The target is an FHA domain-containing protein from Inquilinus sp.

Target sequence: MGDRVQSIVIGRDERCDLIISSYFASRRHAVVEKRRDRFILTDESSNGTFVVPRQSAEIYLKRESLPLIGRGTISLGAAPGGDDAHTIDYAIGPPD

Starting minibinder sequence: GPPEVEVLLGRTIVVRLGTLRLEAVAPDGEVLILTVRYRIRDAADERAFRADVRRLRRRIAARQ

In silico complex, binder last:
């Protein structure tokens, strides 16, 4: 069936699944993929990806991968809180 | 105004001023929720937000 999603591409390019025109974001910045039992975030950008899992320290990804579990925030190409930064909250939940 | 909701191929997109939320259902039924928060301080920020929303809508239309 074609109504389920295996991956979400994030970036400035119009072909991305989540299109964000942030100054610091790459055209194809990051991908969230479902691999077996986990969502995996992979950075593919020039400036890297900042991840702050809830109740955890900030993690910087540069061409690296991180399993997304629970909730947290993702920032593309710049640390959270900057003037041009866009913050992406992530949450993983049970099926509807 | 009320949020605008669009659903395409297992994705739900919810738009409010300064917030763009994507809900995606994986093959095993688990849901990924991504919420983009925009810092809207002035008209230029709002124009940038609206441009992202327009590009996303065009992407959705092109997939059909």

All structures and binding effects described here are computed predictions, and none has been measured.

## Round 1

With proline in place of the binder's Leu9 and glutamate in place of both Arg39 and Leu56, the design ranks worse. Position 39 loses its salt bridge to target Asp83 and now carries the same charge as that residue, a plausible cost. Pro9 packs against target Asp3 and Glu56 hydrogen-bonds to the backbone of target Ile19, apparently without compensating. The starting design remains the parent sequence.

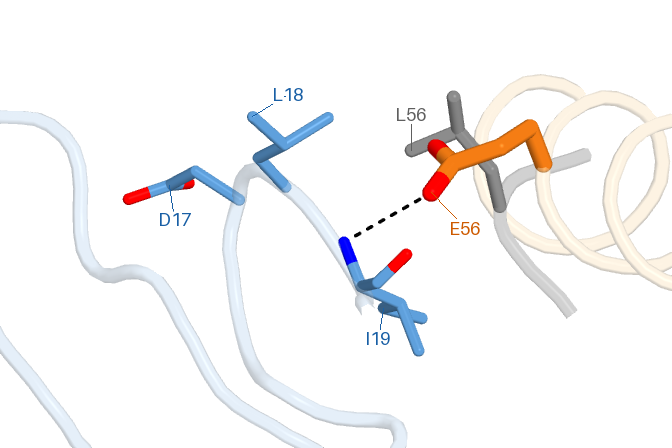
Glutamate in place of Leu56 near target Asp17, Leu18 and Ile19, with the old side chain gray, the new one orange and target residues blue. Each close-up shows one of several predicted models, with close polar atoms joined by dashes; some don't hold up in repeat predictions, and the text doesn't count them.

## Round 2

Proline goes in place of both Val7 and Gly10, and the modelled interaction gets stronger. Pro7 finds a contact with target Arg4, while Pro10 trades a backbone hydrogen bond to target Asp3 for packing on target Val5 and Ile8. Binder Arg11 loses its contacts, but binder Glu6 gains a backbone hydrogen bond to target Lys34. Proline restricts the backbone, so the pair may hold this segment in a more suitable register. Both are carried forward.

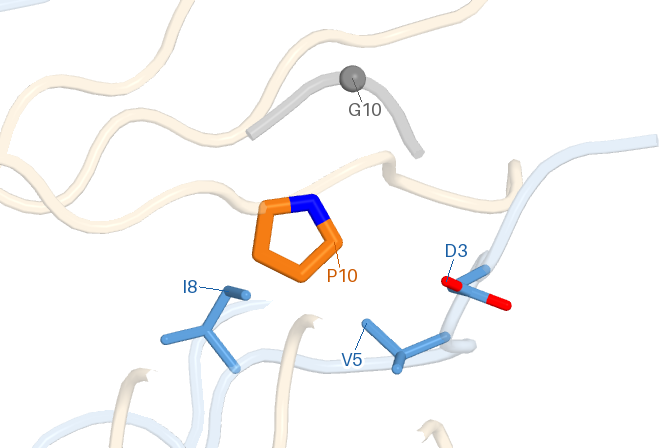
Proline in place of Gly10 with target Asp3, Val5 and Ile8, the old binder laid onto the new pose.

## Round 3

Glutamate in place of Leu22, with tyrosine in place of both Leu34 and Leu56, greatly reduces predicted binding. Leu22 packs on target Ile8, Asp17 and Leu18, whereas Glu22 makes no lasting contact. Tyr34 reaches target Ile8 and Leu18 but loses Ile88 and Tyr90, and helix residue Tyr56 only grazes the target. A charge and a hydroxyl probably suit this greasy surface poorly. The parent sequence stands.

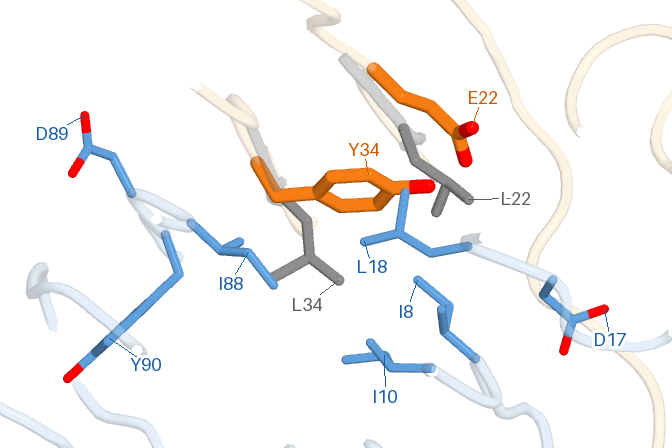
Tyrosine in place of Leu34 and glutamate in place of Leu22, with target Ile8, Asp17, Leu18, Ile88 and Tyr90.

## Round 4

Leucine in place of Val31, tyrosine in place of Thr35 and glutamine in place of Tyr38 leave predicted binding essentially unchanged. Positions 31 and 35, on the binder's third strand, keep their backbone hydrogen bonds to target Gly93 and Asp89, which need no particular side chain. Gln38 loses a hydrogen bond to target Ile19 but still touches target His86. None is kept.

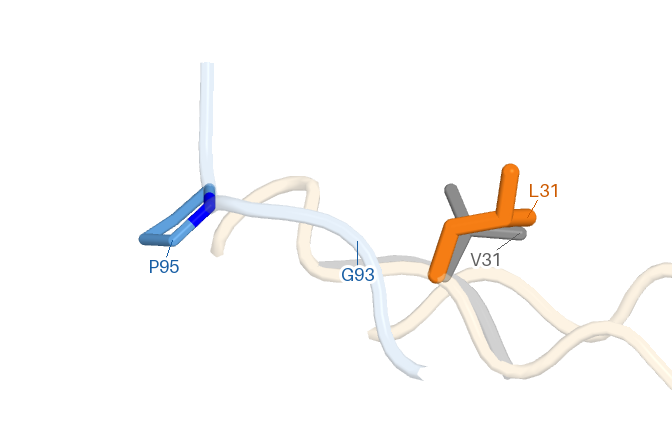
Leucine in place of Val31 beside target Gly93 and Pro95.

## Round 5

The design ranks far worse with glutamate in place of Leu8 and histidine in place of Leu32. Both leucines pack on target Phe39 in the parent sequence, and Leu32 also meets target Val32 and Ile92. The variant cannot be placed reliably on the target, so its contacts are unknown. Polar groups on this hydrophobic patch are the likely problem, and both are discarded.

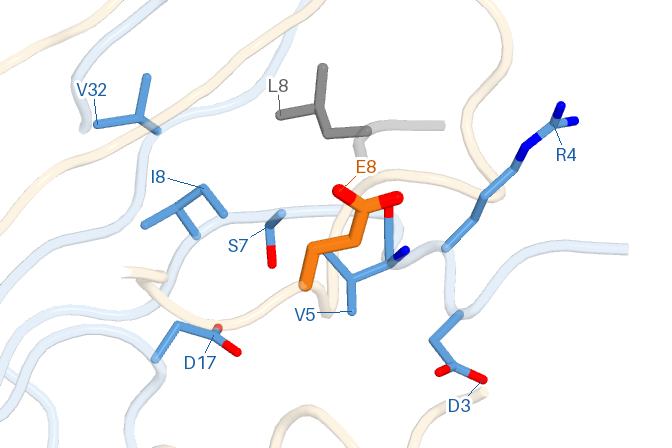
Glutamate in place of Leu8 near target Val5, Ile8 and Val32, the variant laid onto the earlier pose.

## Round 6

Tyrosine in place of Val5, plus lysine in place of both Leu9 and Thr35, is inferior by the score. Binder Val5 nestles against target Gln6, Glu33 and Arg35, but the bulkier tyrosine holds no steady contact, and neighbouring Glu6 loses its salt bridge to target Lys34. Lys9 only brushes the target, while Lys35 retains its backbone bond. A loosened N-terminal segment may explain the drop. The parent sequence stays.

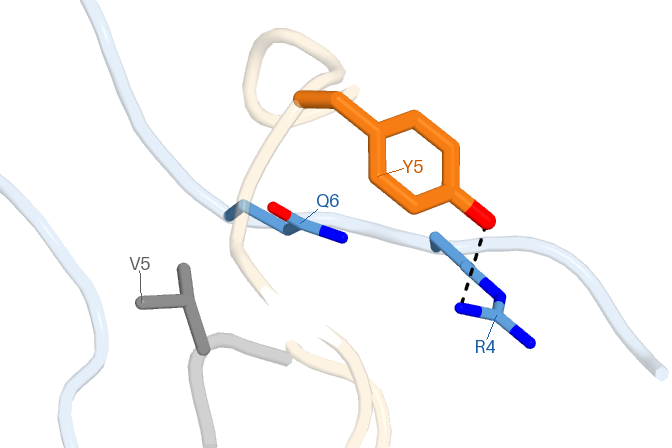
Tyrosine in place of Val5 near target Arg4 and Gln6, the old binder laid onto the new pose.

## Round 7

Arginine in place of Leu9, phenylalanine in place of Leu34 and tyrosine in place of Arg63 improve predicted binding. Phe34 keeps the leucine's contacts with target Leu18, Ile88 and Tyr90 and extends to Ile10, Val32, Leu68 and Ile74. Arg9, meanwhile, sits near the like-charged target Arg4, and Tyr63 gives up a salt bridge to target Asp17.

Fuller packing by a ring without tyrosine's hydroxyl is the most plausible source of the gain, though it is not tested alone. All three enter the parent sequence.

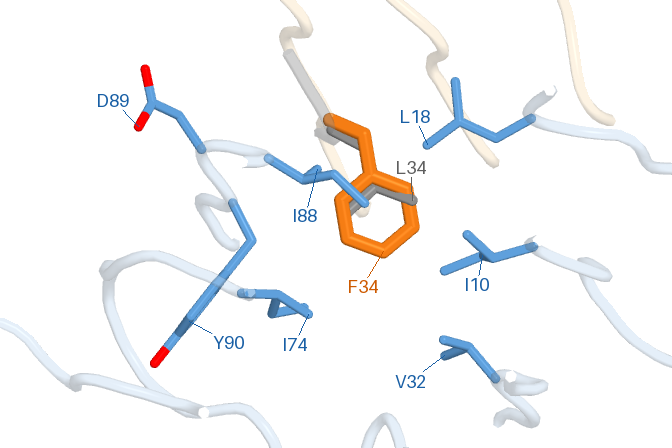
Phenylalanine in place of Leu34 among target Ile10, Leu18, Val32, Ile74, Ile88 and Tyr90.

## Round 8

The modelled interaction gets much weaker with glutamate in place of Val25, threonine in place of Val31 and arginine in place of Tyr63. Glu25 scarcely reaches target Arg4, Thr31 keeps the backbone bond, and Arg63 restores the salt bridge to target Asp17. Binder Leu8 loses target Phe39 and binder Arg55 loses its salt bridge to target Glu14, but the contacts hardly explain so large a fall. Nothing is retained.

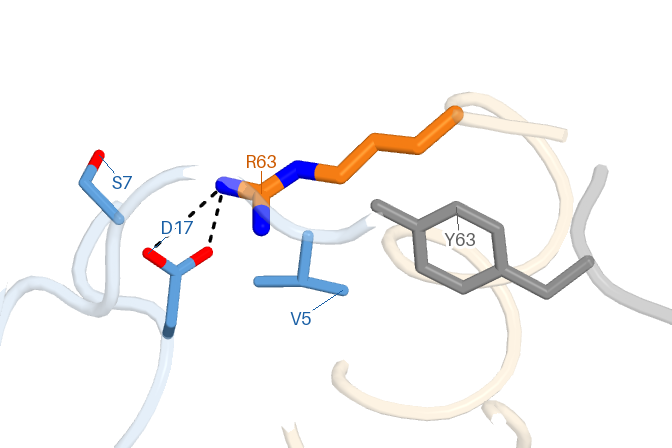
Arginine in place of Tyr63 near target Val5, Ser7 and Asp17, the old binder laid onto the new pose.

## Round 9

Aspartate in place of Phe34 and valine in place of Ala62 make the design far inferior by the score. No trustworthy pose emerges. Ala62 has no steady target contact to lose, so suspicion falls on Asp34, which would leave the hydrophobic pocket underfilled and bury a charge. The parent sequence is unaltered.

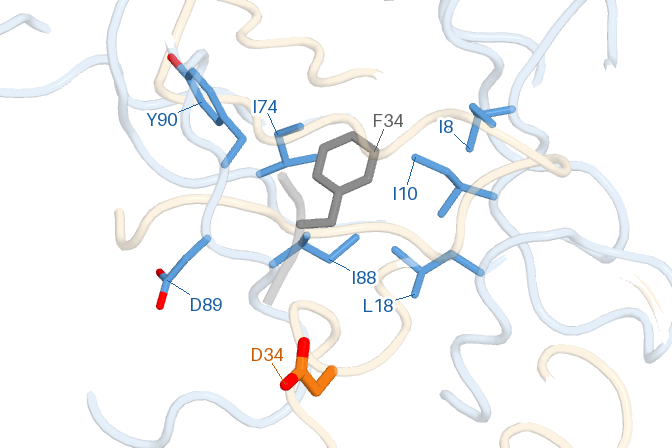
Aspartate in place of Phe34 among target Ile10, Leu18, Ile74, Ile88 and Tyr90, the variant laid onto the earlier pose.

## Round 10

With phenylalanine in place of Leu22 and asparagine in place of Glu30, the design ranks about the same. Phe22 spreads beyond target Leu18 to Ile8 and Asp17. Asn30 loses the salt bridge to target Lys34 and most of the packing on target Phe39 and Ile92. The effects may cancel, or both may be small. Neither replacement is adopted.

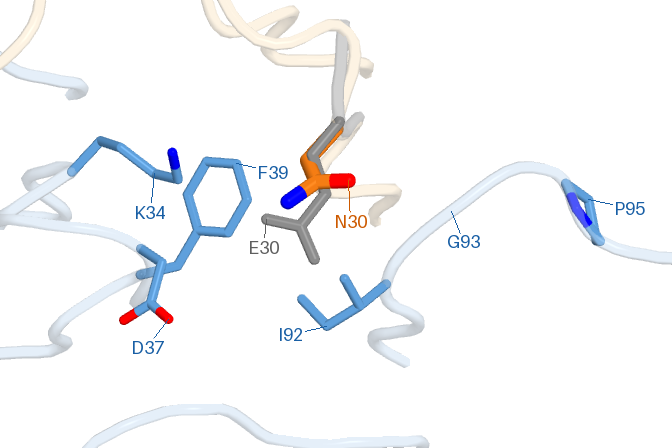
Asparagine in place of Glu30 near target Lys34, Phe39 and Ile92.

## Round 11

Threonine in place of Val31, glutamate in place of Arg57 and arginine in place of Tyr63 make no real difference to the modelled interaction. Thr31 keeps its backbone bond, Arg63 again pairs with target Asp17, and position 57 has no steady contact either way. Since Thr31 and Arg63 also appear in round 8, Glu25 becomes the likely cause of that fall, perhaps because a charge unsettles the binder's second strand. The parent sequence holds.

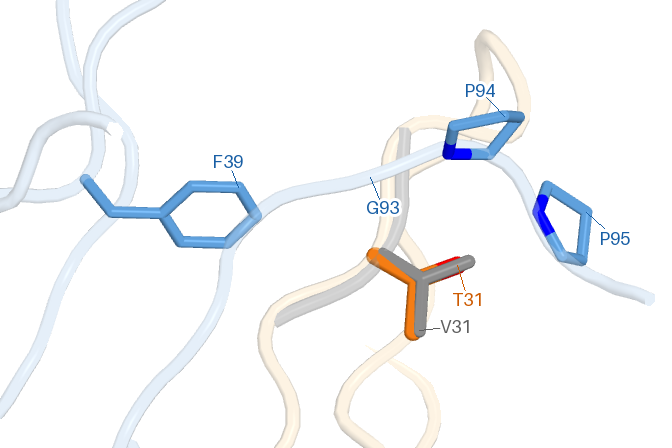
Threonine in place of Val31 near target Phe39, Gly93 and Pro95.

## Round 12

Histidine in place of both Glu30 and Arg55, with isoleucine in place of Arg39, reduces predicted binding. These positions lose their salt bridges to target Lys34, Glu14 and Asp83, respectively. His30 rests on target Pro95 and His55 on target Ile19, while Ile39 makes only glancing contact. Losing these charge pairs together probably costs more than the new packing returns, and the variant is dropped.

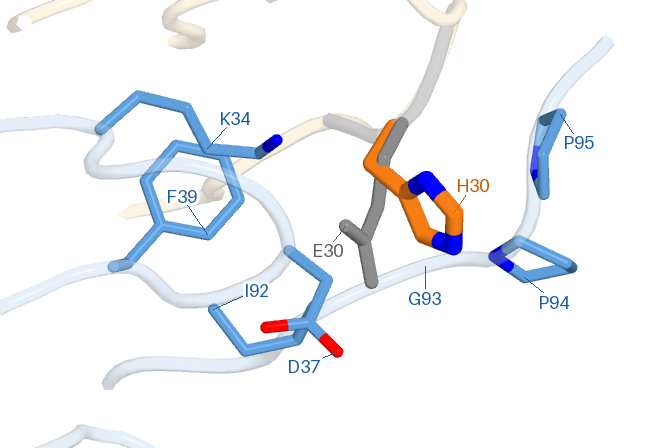
Histidine in place of Glu30 near target Lys34, Phe39, Ile92 and Pro95.

## Round 13

Alanine in place of Thr12, threonine in place of Val31 and asparagine in place of Asp52 are together superior by the score. Ala12 loses a faint contact with target Asp17, Thr31 keeps its backbone bond, and Asn52 touches target Ile19 less than the aspartate does. Binder Phe34 adds target Ile8 to its packing, but the contacts offer no clear explanation. All three join the parent sequence.

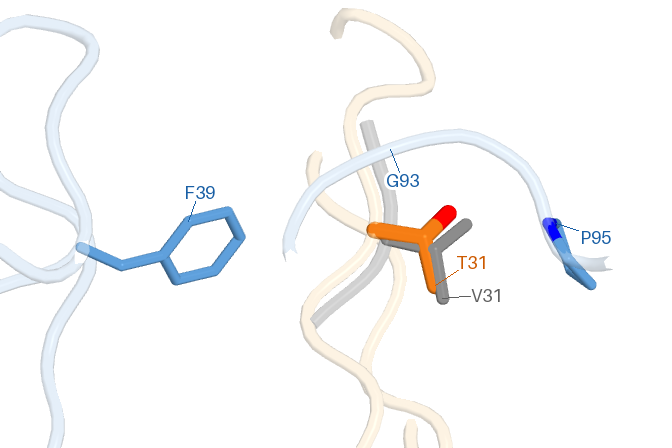
Threonine in place of Val31 beside target Phe39, Gly93 and Pro95.

## Round 14

Predicted binding is about unchanged by leucine in place of Glu4 and glutamate in place of Arg9. Position 4 only skims the target either way. Arg9 pairs with target Asp3 but lies near target Arg4, whereas Glu9 sits near the like-charged Asp3. Neither charge seems clearly preferred beside this mixed pair, and the parent sequence remains.

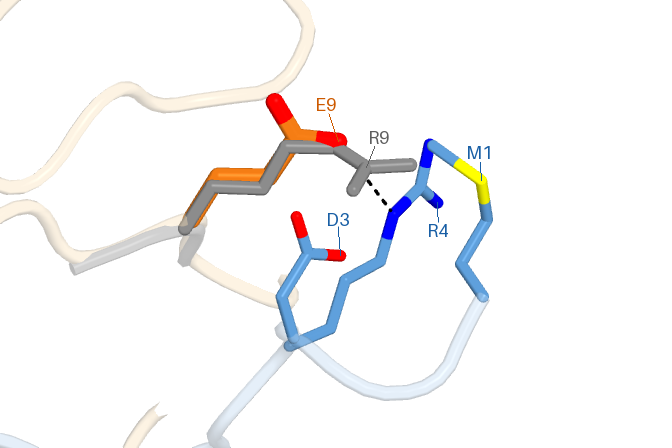
Glutamate in place of Arg9 near target Met1, Asp3 and Arg4.

## Round 15

Isoleucine in place of Val36 and aspartate in place of Arg55 give a design that ranks level with the parent sequence. Ile36 packs on target Leu18, Ile20 and Ile88 just as valine does, while Asp55 loses the salt bridge to target Glu14. The pose shifts, with binder Glu4 gaining backbone bonds to target Asp3 and Val5 as binder Glu6 leaves target Lys34, which may mask the loss. Neither replacement is kept.

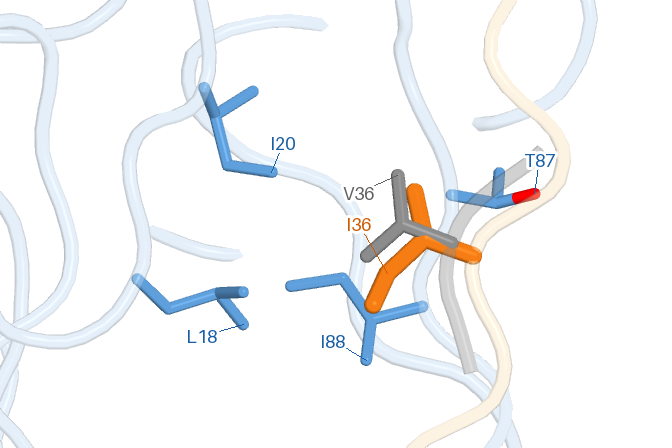
Isoleucine in place of Val36 with target Leu18, Ile20 and Ile88.

## Round 16

With serine in place of Glu6 and lysine in place of Arg9, the modelled interaction holds steady. Ser6 loses the salt bridge to target Lys34 but retains the backbone bond and packing, which suggests the charge is dispensable. Lys9 lies against target Asp3 and Arg4 without the arginine's salt bridge. The parent sequence is retained.

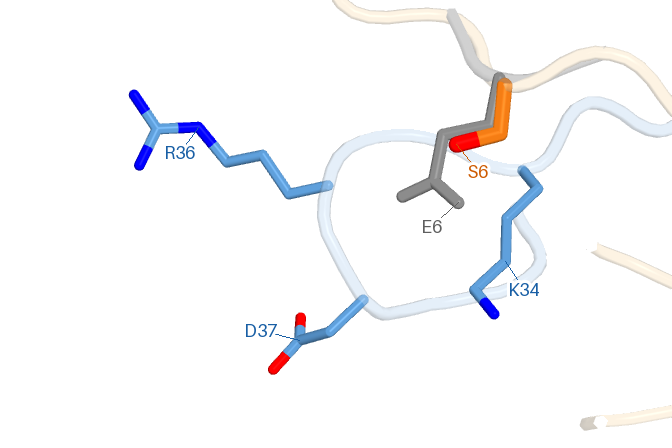
Serine in place of Glu6 near target Lys34, Arg36 and Asp37.

## Round 17

Phenylalanine in place of Leu8, asparagine in place of Leu32 and isoleucine in place of Arg59 sharply reduce predicted binding. The variant has no dependable pose. Both leucines that cover target Phe39 are gone, as is the arginine that hydrogen-bonds to the backbone of target Arg15. As in round 5, a polar residue at 32 is a reasonable suspect, although position 8 changes both times too. The replacements are rejected.

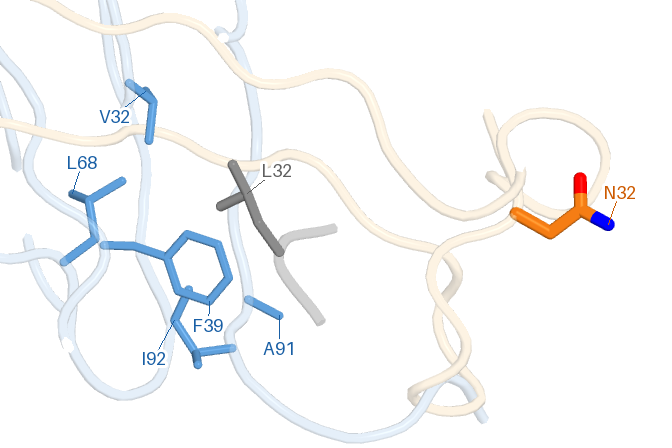
Asparagine in place of Leu32 near target Val32, Phe39 and Ile92, the variant laid onto the earlier pose.

## What the predictions favor

The best design comes from round 13 and carries the replacements of rounds 2, 7 and 13. It ranks far better than the start, and its interface is predicted with confidence.

Final sequence: GPPEVEPLRPRAIVVRLGTLRLEAVAPDGETLIFTVRYRIRDAADERAFRANVRRLRRRIAAYQ

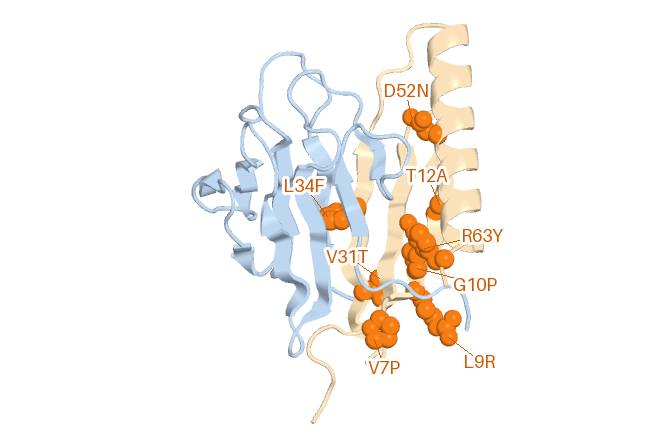
The final complex, with the target pale blue, the binder pale orange and side chains that differ from the start as orange spheres.

The predictions favor a binder strand whose residues 31, 33 and 35 pair through the backbone with target Gly93, Ala91 and Asp89. Side chains at 31 and 35 appear fairly free to vary. The alternating positions supply a hydrophobic core: leucine at 32 against target Val32, Phe39 and Ile92, phenylalanine at 34 in the pocket around target Ile10, Leu18, Ile74 and Tyr90, and valine or isoleucine at 36.

Around that core, the models favor leucine at 8, leucine or phenylalanine at 22, valine at 5 and the prolines at 7 and 10. At the rim, Arg39 near target Asp83 seems worth keeping, while the salt bridges from 6, 9, 30 and 55 can each be lost in some variant without a net penalty.

The main things to avoid are polar or charged side chains at 8, 22, 32 and 34, glutamate at 25, and the removal of several rim salt bridges at once. Because every round combines replacements, these preferences for single positions remain inferences.